# Shaping a nanobody against KhpA

KhpA is a bacterial RNA-binding protein, here from the Terrabacteria group, and this sequence may cover just one domain. The site spans two helical stretches, the glycine-rich loop between them and a neighbouring strand.

Target sequence: MKELIEYLVKELVSQPEAVTVTHEKSHQGDVYEIHVAPPDAGKVIGRGGKVANSLRTLVKAAVSKTHGRASVEIVTD

Starting nanobody: EVQLLESGGGLVQPGGSLRLSCAASGRTLRIYEMGWFRQAPGKGREFVATIYWSDGSTYYGDSVKGRFTISRDNSKNTAYLQMNSLRAEDTAVYYCAAIIIARLPGGRKKYTEYWGQGTQVTVSS

This is the structural model for those sequences.
Amino acid sequence: MKELIEYLVKELVSQPEAVTVTHEKSHQGDVYEIHVAPPDAGKVIGRGGKVANSLRTLVKAAVSKTHGRASVEIVTD
Amino acid sequence: EVQLLESGGGLVQPGGSLRLSCAASGRTLRIYEMGWFRQAPGKGREFVATIYWSDGSTYYGDSVKGRFTISRDNSKNTAYLQMNSLRAEDTAVYYCAAIIIARLPGGRKKYTEYWGQGTQVTVSS
Repeated sequence: MKELIEYLVKELVSQPEAVTVTHEKSHQGDVYEIHVAPPDAGKVIGRGGKVANSLRTLVKAAVSKTHGRASVEIVTD
Repeated sequence: EVQLLESGGGLVQPGGSLRLSCAASGRTLRIYEMGWFRQAPGKGREFVATIYWSDGSTYYGDSVKGRFTISRDNSKNTAYLQMNSLRAEDTAVYYCAAIIIARLPGGRKKYTEYWGQGTQVTVSS
């Protein structure tokens, strides 16, 4: 899951070398943190965007596999 | 922690209307964006609508454009989806999603996406 998210995000951004994805467990479920360069934040979050919708679809699929919650957190500098 | 409280679903006849609500609760909320996705039986998730909190800009999926209207009430941290001219193909579980901004040390920002539990909408005669 982490590697798939990382691959998809790198395809969307202008600075793929700045992309990192970490995975942490919390009491609310699995959390995937996505770090991107500041100019790329809008591309991952999206505006009316099919890009953000793709990530949200991926997160929802992960939730159904784990019977818990999963969230994607996007962190910019 | 942030919770999304969804309401407004149900059974409606074709051509009818429903209004969904999604209220974000939590301490020190700063909303970036709220919106809806839907998933019909046997299908993938489809984007429905979103509204940006800073300027109120709205965006719609092609299948709902002209029939659905998303709006917000900033004082209640609530988004609304007005669904008009409903069709059988609109039958789905509707999921509210919100992107919340948190402050980090050094002036950085963290954007976190939260999901509601989903609300069934059924359009049937």

All structures and binding outcomes here are computed, not measured. Numbering runs sequentially along each chain rather than by an antibody scheme, and residues belong to the nanobody unless marked as the target's.

## 1. T112S/E113Q

In CDR3, T112 rests against target E73, and E113 forms a salt bridge with target R56. What follows from removing a methyl group and a charge?

Prediction: The candidate ranks better and becomes the running best. The pose shifts, with S112 hydrogen-bonding to target E73 and Q113 to target R56. E33, F37 and T50 gain contact with target G48, while Y52 loses two hydrogen bonds to that loop. The repositioning may explain the gain, but neither change is isolated.

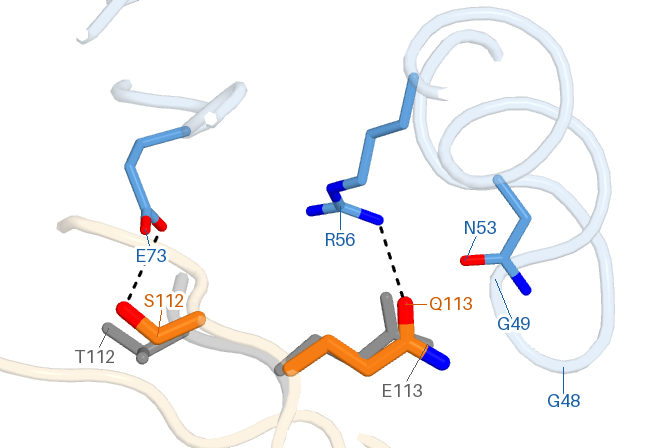
T112S/E113Q near target N53, R56 and E73, with the old binder laid onto the new pose, old side chains gray, new ones orange and target residues blue. These views use one predicted model apiece and draw its polar contacts as dashes; the text follows the consensus of the predictions, so the two can differ.

## 2. K109A

K109 in CDR3 shares a backbone-to-backbone hydrogen bond with target T76. Does its side chain matter?

Prediction: Predicted binding is essentially unchanged, and K109 stays. Alanine keeps the bond, which probably explains the tolerance, although Y111 loses its packing against target I74.

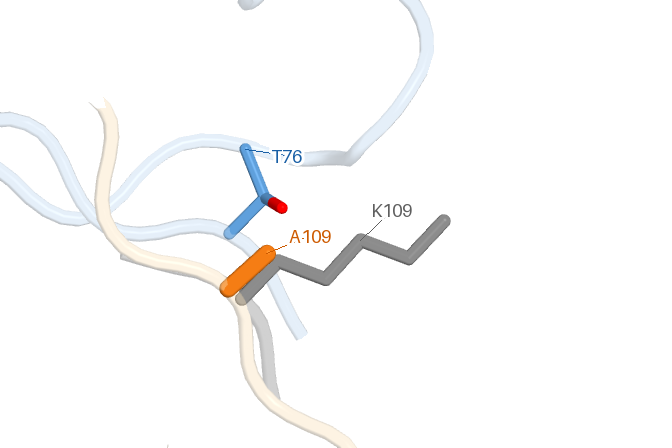
K109A beside target T76.

## 3. Y59W/K110I

Y59 in CDR2 now lies against target R47, and K110 in CDR3 against target E73 and V75. How do two more hydrophobic residues fare?

Prediction: The pair is far inferior by the score and is dropped. No reliable pose emerges. Tryptophan may be too bulky, or branched isoleucine may poorly replace a flexible, positive side chain near an acid.

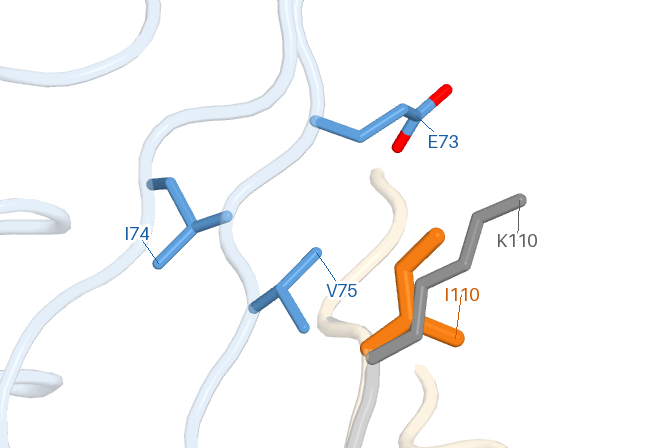
K110I beside target E73, I74 and V75.

## 4. Y59Q

What happens when the Y59 ring, lying against target R47, gives way to an amide?

Prediction: The candidate ranks about level with the running best, which keeps Y59. Glutamine also packs against target R47, suggesting that this contact does not require a ring.

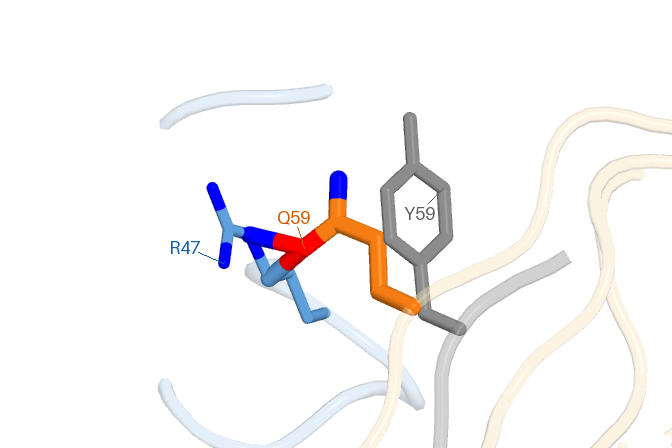
Y59Q beside target R47.

## 5. T28N/E33Q

In CDR1, T28 has no lasting target contact, while E33 touches target G48 and hydrogen-bonds to its backbone. What do two amides do here?

Prediction: Predicted binding is improved, and both changes join the running best. N28 makes no steady contact either, but Q33 bonds to the backbone of both target G46 and G48. An amide can donate as well as accept hydrogen bonds, which probably suits this loop.

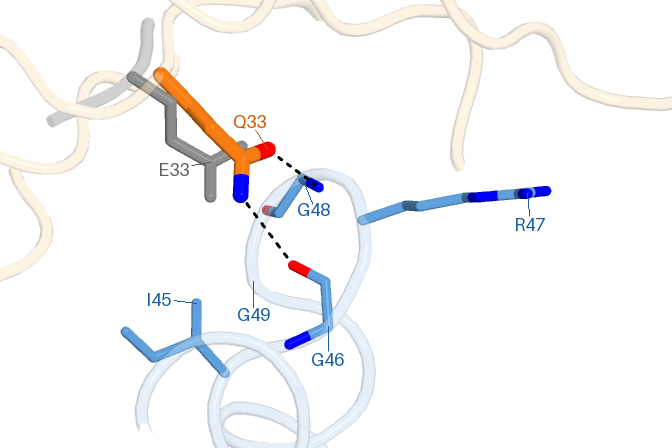
E33Q beside target residues I45 to G49.

## 6. Y59M/Y111R

Y59 touches target R47. Y111 in CDR3 nestles against target A41, I45 and I74, pairing its backbone with the last. How do methionine and arginine compare?

Prediction: This is expected to be a much weaker binder and is set aside. Its placement is uncertain. A charge on that hydrophobic patch is a plausible cause, though Y59M may contribute.

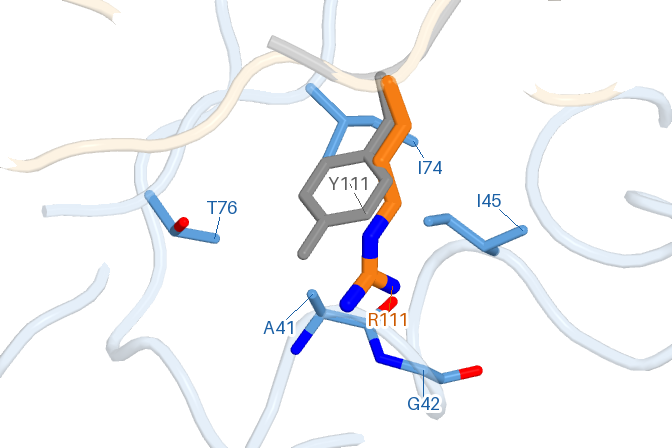
Y111R laid onto the earlier pose, near target A41, I45 and I74.

## 7. I99R

I99 in CDR3 only grazes target I45, G48 and G49. What does a longer, charged side chain do?

Prediction: The candidate ranks far worse and is not kept. With no dependable pose, the cause is a guess: arginine may crowd the loop or bury an unpaired charge.

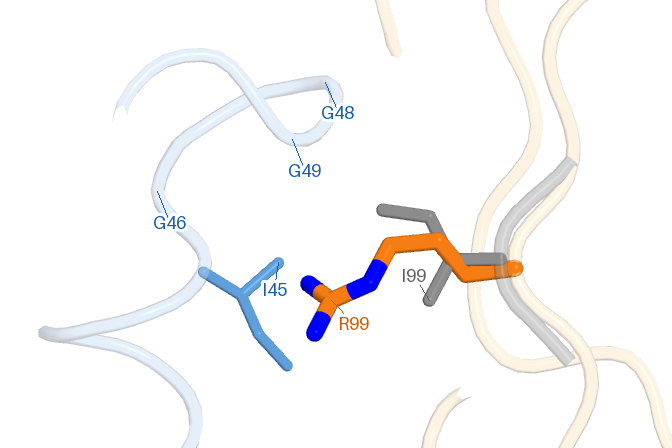
I99R laid onto the earlier pose, near target I45, G48 and G49.

## 8. Y32V/Y59A

Y32 in CDR1 leans on target I45, and Y59 on target R47. What is the effect of shrinking both?

Prediction: Predicted binding is sharply reduced, so both tyrosines stay. The complex cannot be modelled with confidence. Lost packing surface is a likely reason, but either change could be responsible.

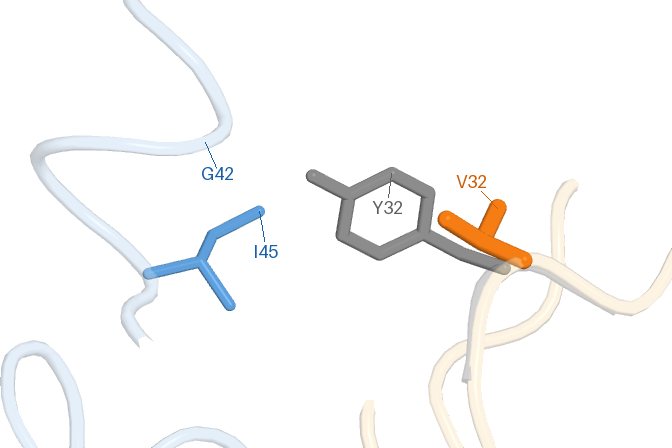
Y32V laid onto the earlier pose, near target G42 and I45.

## 9. Q33E

Q33 hydrogen-bonds to the backbone of target G46 and G48. What if glutamate returns while N28 remains?

Prediction: The reversal is inferior by the score, and Q33 is retained. Glutamate bonds to target G48 but not G46, probably because it lacks a donor. This single change shows that glutamine itself helps the ranking.

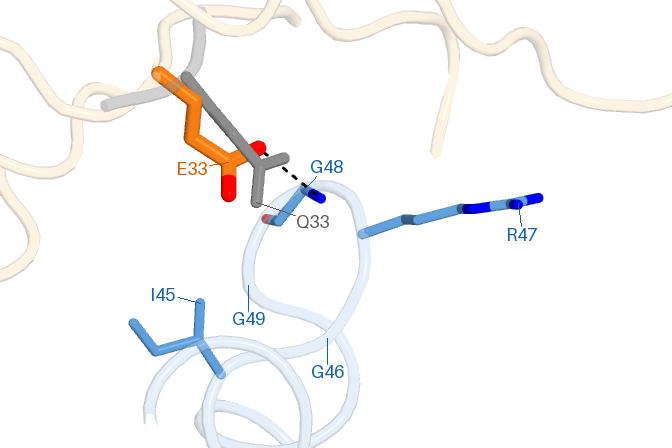
Q33E beside target G46, R47 and G48.

## 10. R108N

R108 in CDR3 lies along target V75, T76 and D77. How does a short, neutral residue compare?

Prediction: A much weaker binder is expected, and R108 stays. No trustworthy pose is found. Asparagine may lack the reach to cover this stretch, and it offers no positive charge near target D77.

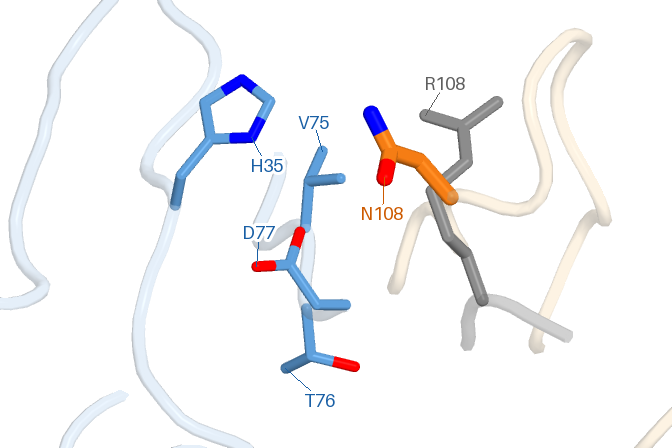
R108N near target H35, V75, T76 and D77.

## 11. I99L/R108T

I99 lightly brushes target I45, G48 and G49, while R108 covers target V75 to D77. What do leucine and threonine bring?

Prediction: Together they rank far worse, and neither is adopted. The binding geometry is unresolved. Losing arginine could suffice, as in the previous candidate, so leucine's own effect is unknown.

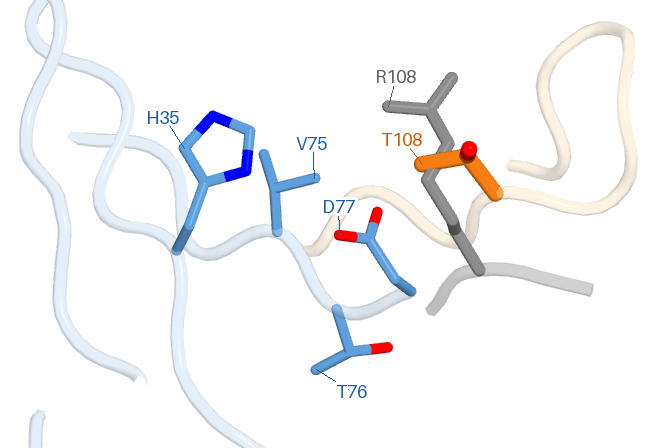
R108T near target H35, V75, T76 and D77.

## 12. G107S/Y111L

G107 in CDR3 just reaches target D77, and Y111 sits on target A41, I45 and I74. What comes of adding a small side chain and making the other aliphatic?

Prediction: Predicted binding is greatly reduced, and the running best stands. No convincing pose results. Leucine may not fill the ring's space, or serine may restrict a turn that glycine allows.

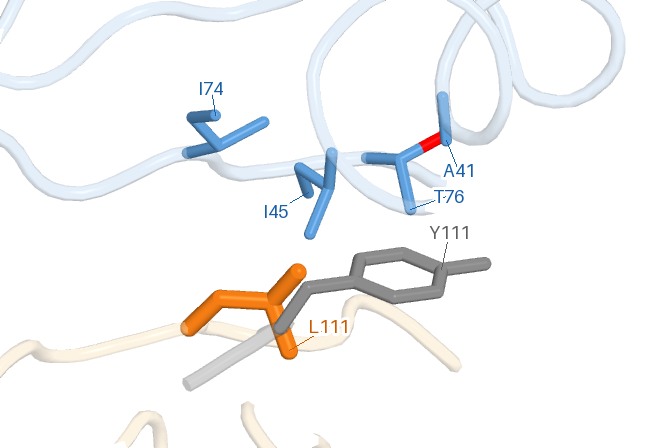
Y111L near target A41, I45 and I74.

## 13. G107M/R108N

G107 skims target D77, and R108 contacts target V75 to D77. Does a neighbouring methionine alter the response to asparagine?

Prediction: This pair is far inferior to the running best by the score and is discarded. As with R108N alone, the pose is uncertain, so little can be inferred about methionine.

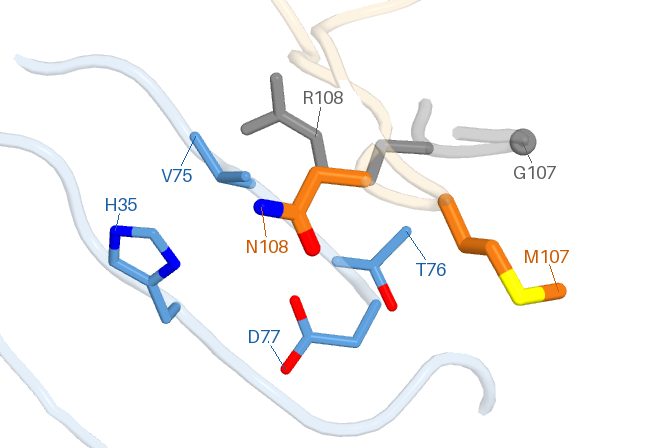
G107M/R108N near target V75, T76 and D77.

## 14. I99T

I99 makes only glancing contact with target I45, G48 and G49. How does a smaller, polar side chain fare?

Prediction: The candidate is far superior by the score and becomes the running best. T99 settles against target I45. Q33 gains packing with target G48, Q113 with target A52 and framework W115 with target N53, though Q113 loses a hydrogen bond to the target G48 backbone. Threonine keeps isoleucine's branching with less bulk, which may let the surfaces close together.

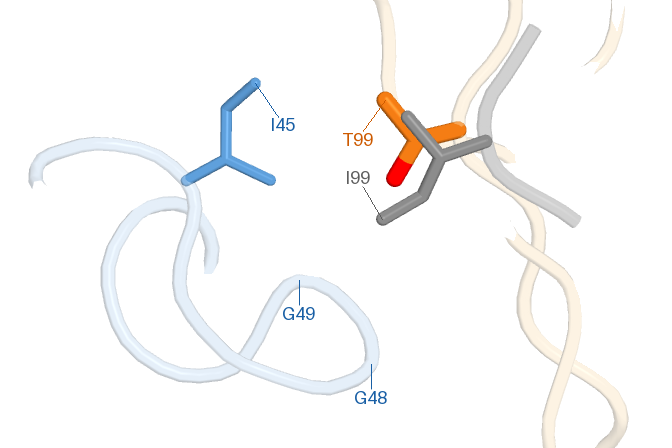
I99T beside target I45, G48 and G49.

## 15. Y52S/R108K

Y52 in CDR2 grazes target G46 and R47, and R108 now rests on target T76 and D77. What if the first shrinks and the second becomes another positive residue?

Prediction: The candidate ranks far worse and is left behind. S52 has no steady contact, K108 touches target V75 and T76 but not D77, and framework F47 loses target R47. Charge alone may be insufficient at 108, or the Y52 ring may support nearby packing.

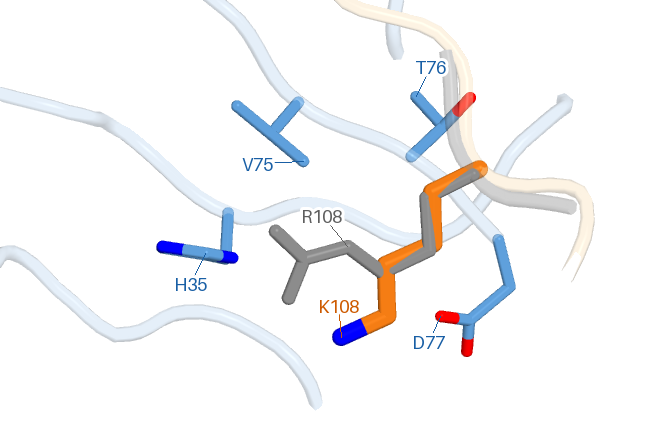
R108K near target H35, V75, T76 and D77.

## 16. Q33L/Y52E

Q33 bonds to the backbone of target G46 and G48, while Y52 brushes target G46 and R47. How do a hydrophobic residue and an acid suit this loop?

Prediction: Predicted binding is reduced, and neither change is kept. L33 touches target G48 without the hydrogen bonds, although E52 and T50 now bond to that glycine's backbone. F37 moves from target G48 and K50 to target N53, F47 loses target R47, and nanobody R45 nears the like-charged target K60. The lost amide and this rearrangement may outweigh the new bonds.

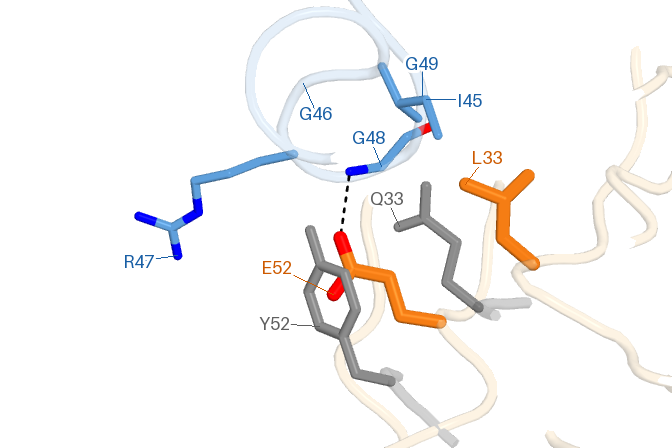
Q33L/Y52E beside target G46, R47 and G48.

## The final design and what KhpA favors

The overall best is candidate 14, carrying T28N/E33Q/I99T/T112S/E113Q. It ranks far better than the start, and its interface is modelled with confidence.

Final sequence: EVQLLESGGGLVQPGGSLRLSCAASGRNLRIYQMGWFRQAPGKGREFVATIYWSDGSTYYGDSVKGRFTISRDNSKNTAYLQMNSLRAEDTAVYYCAATIIARLPGGRKKYSQYWGQGTQVTVSS

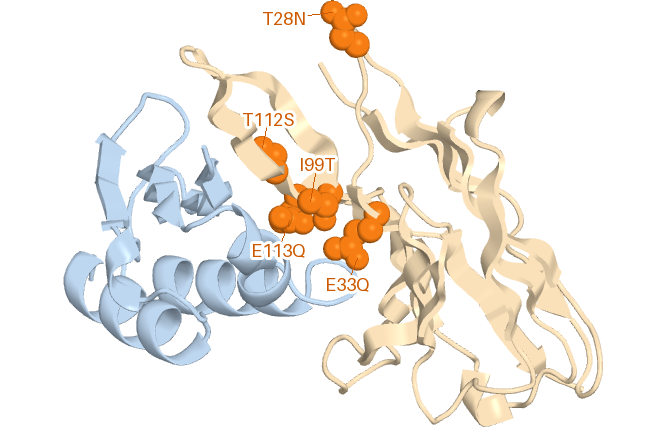
The final complex, with the target pale blue, the nanobody pale orange and side chains that differ from the start as orange spheres.

The predictions favor a CDR3 that pairs with the target strand through the backbones of positions 109 and 111, with little demand on the side chain at 109. Around that pairing, they favor arginine at 108 near target D77 and tyrosine at 111 over target A41, I45 and I74. K110 and S112 meet target E73. The evidence for 110 to 112 comes only from paired changes.

At the target's glycine-rich loop, they favor a neutral hydrogen-bonding amide at 33 and a small threonine at 99, which joins Y32 on target I45. Position 59 accepts tyrosine or glutamine against target R47.

They disfavor an acid at 33, arginine at 99 and a short residue at 108. Less certainly, they also argue against removing the rings at 32, 52 and 111.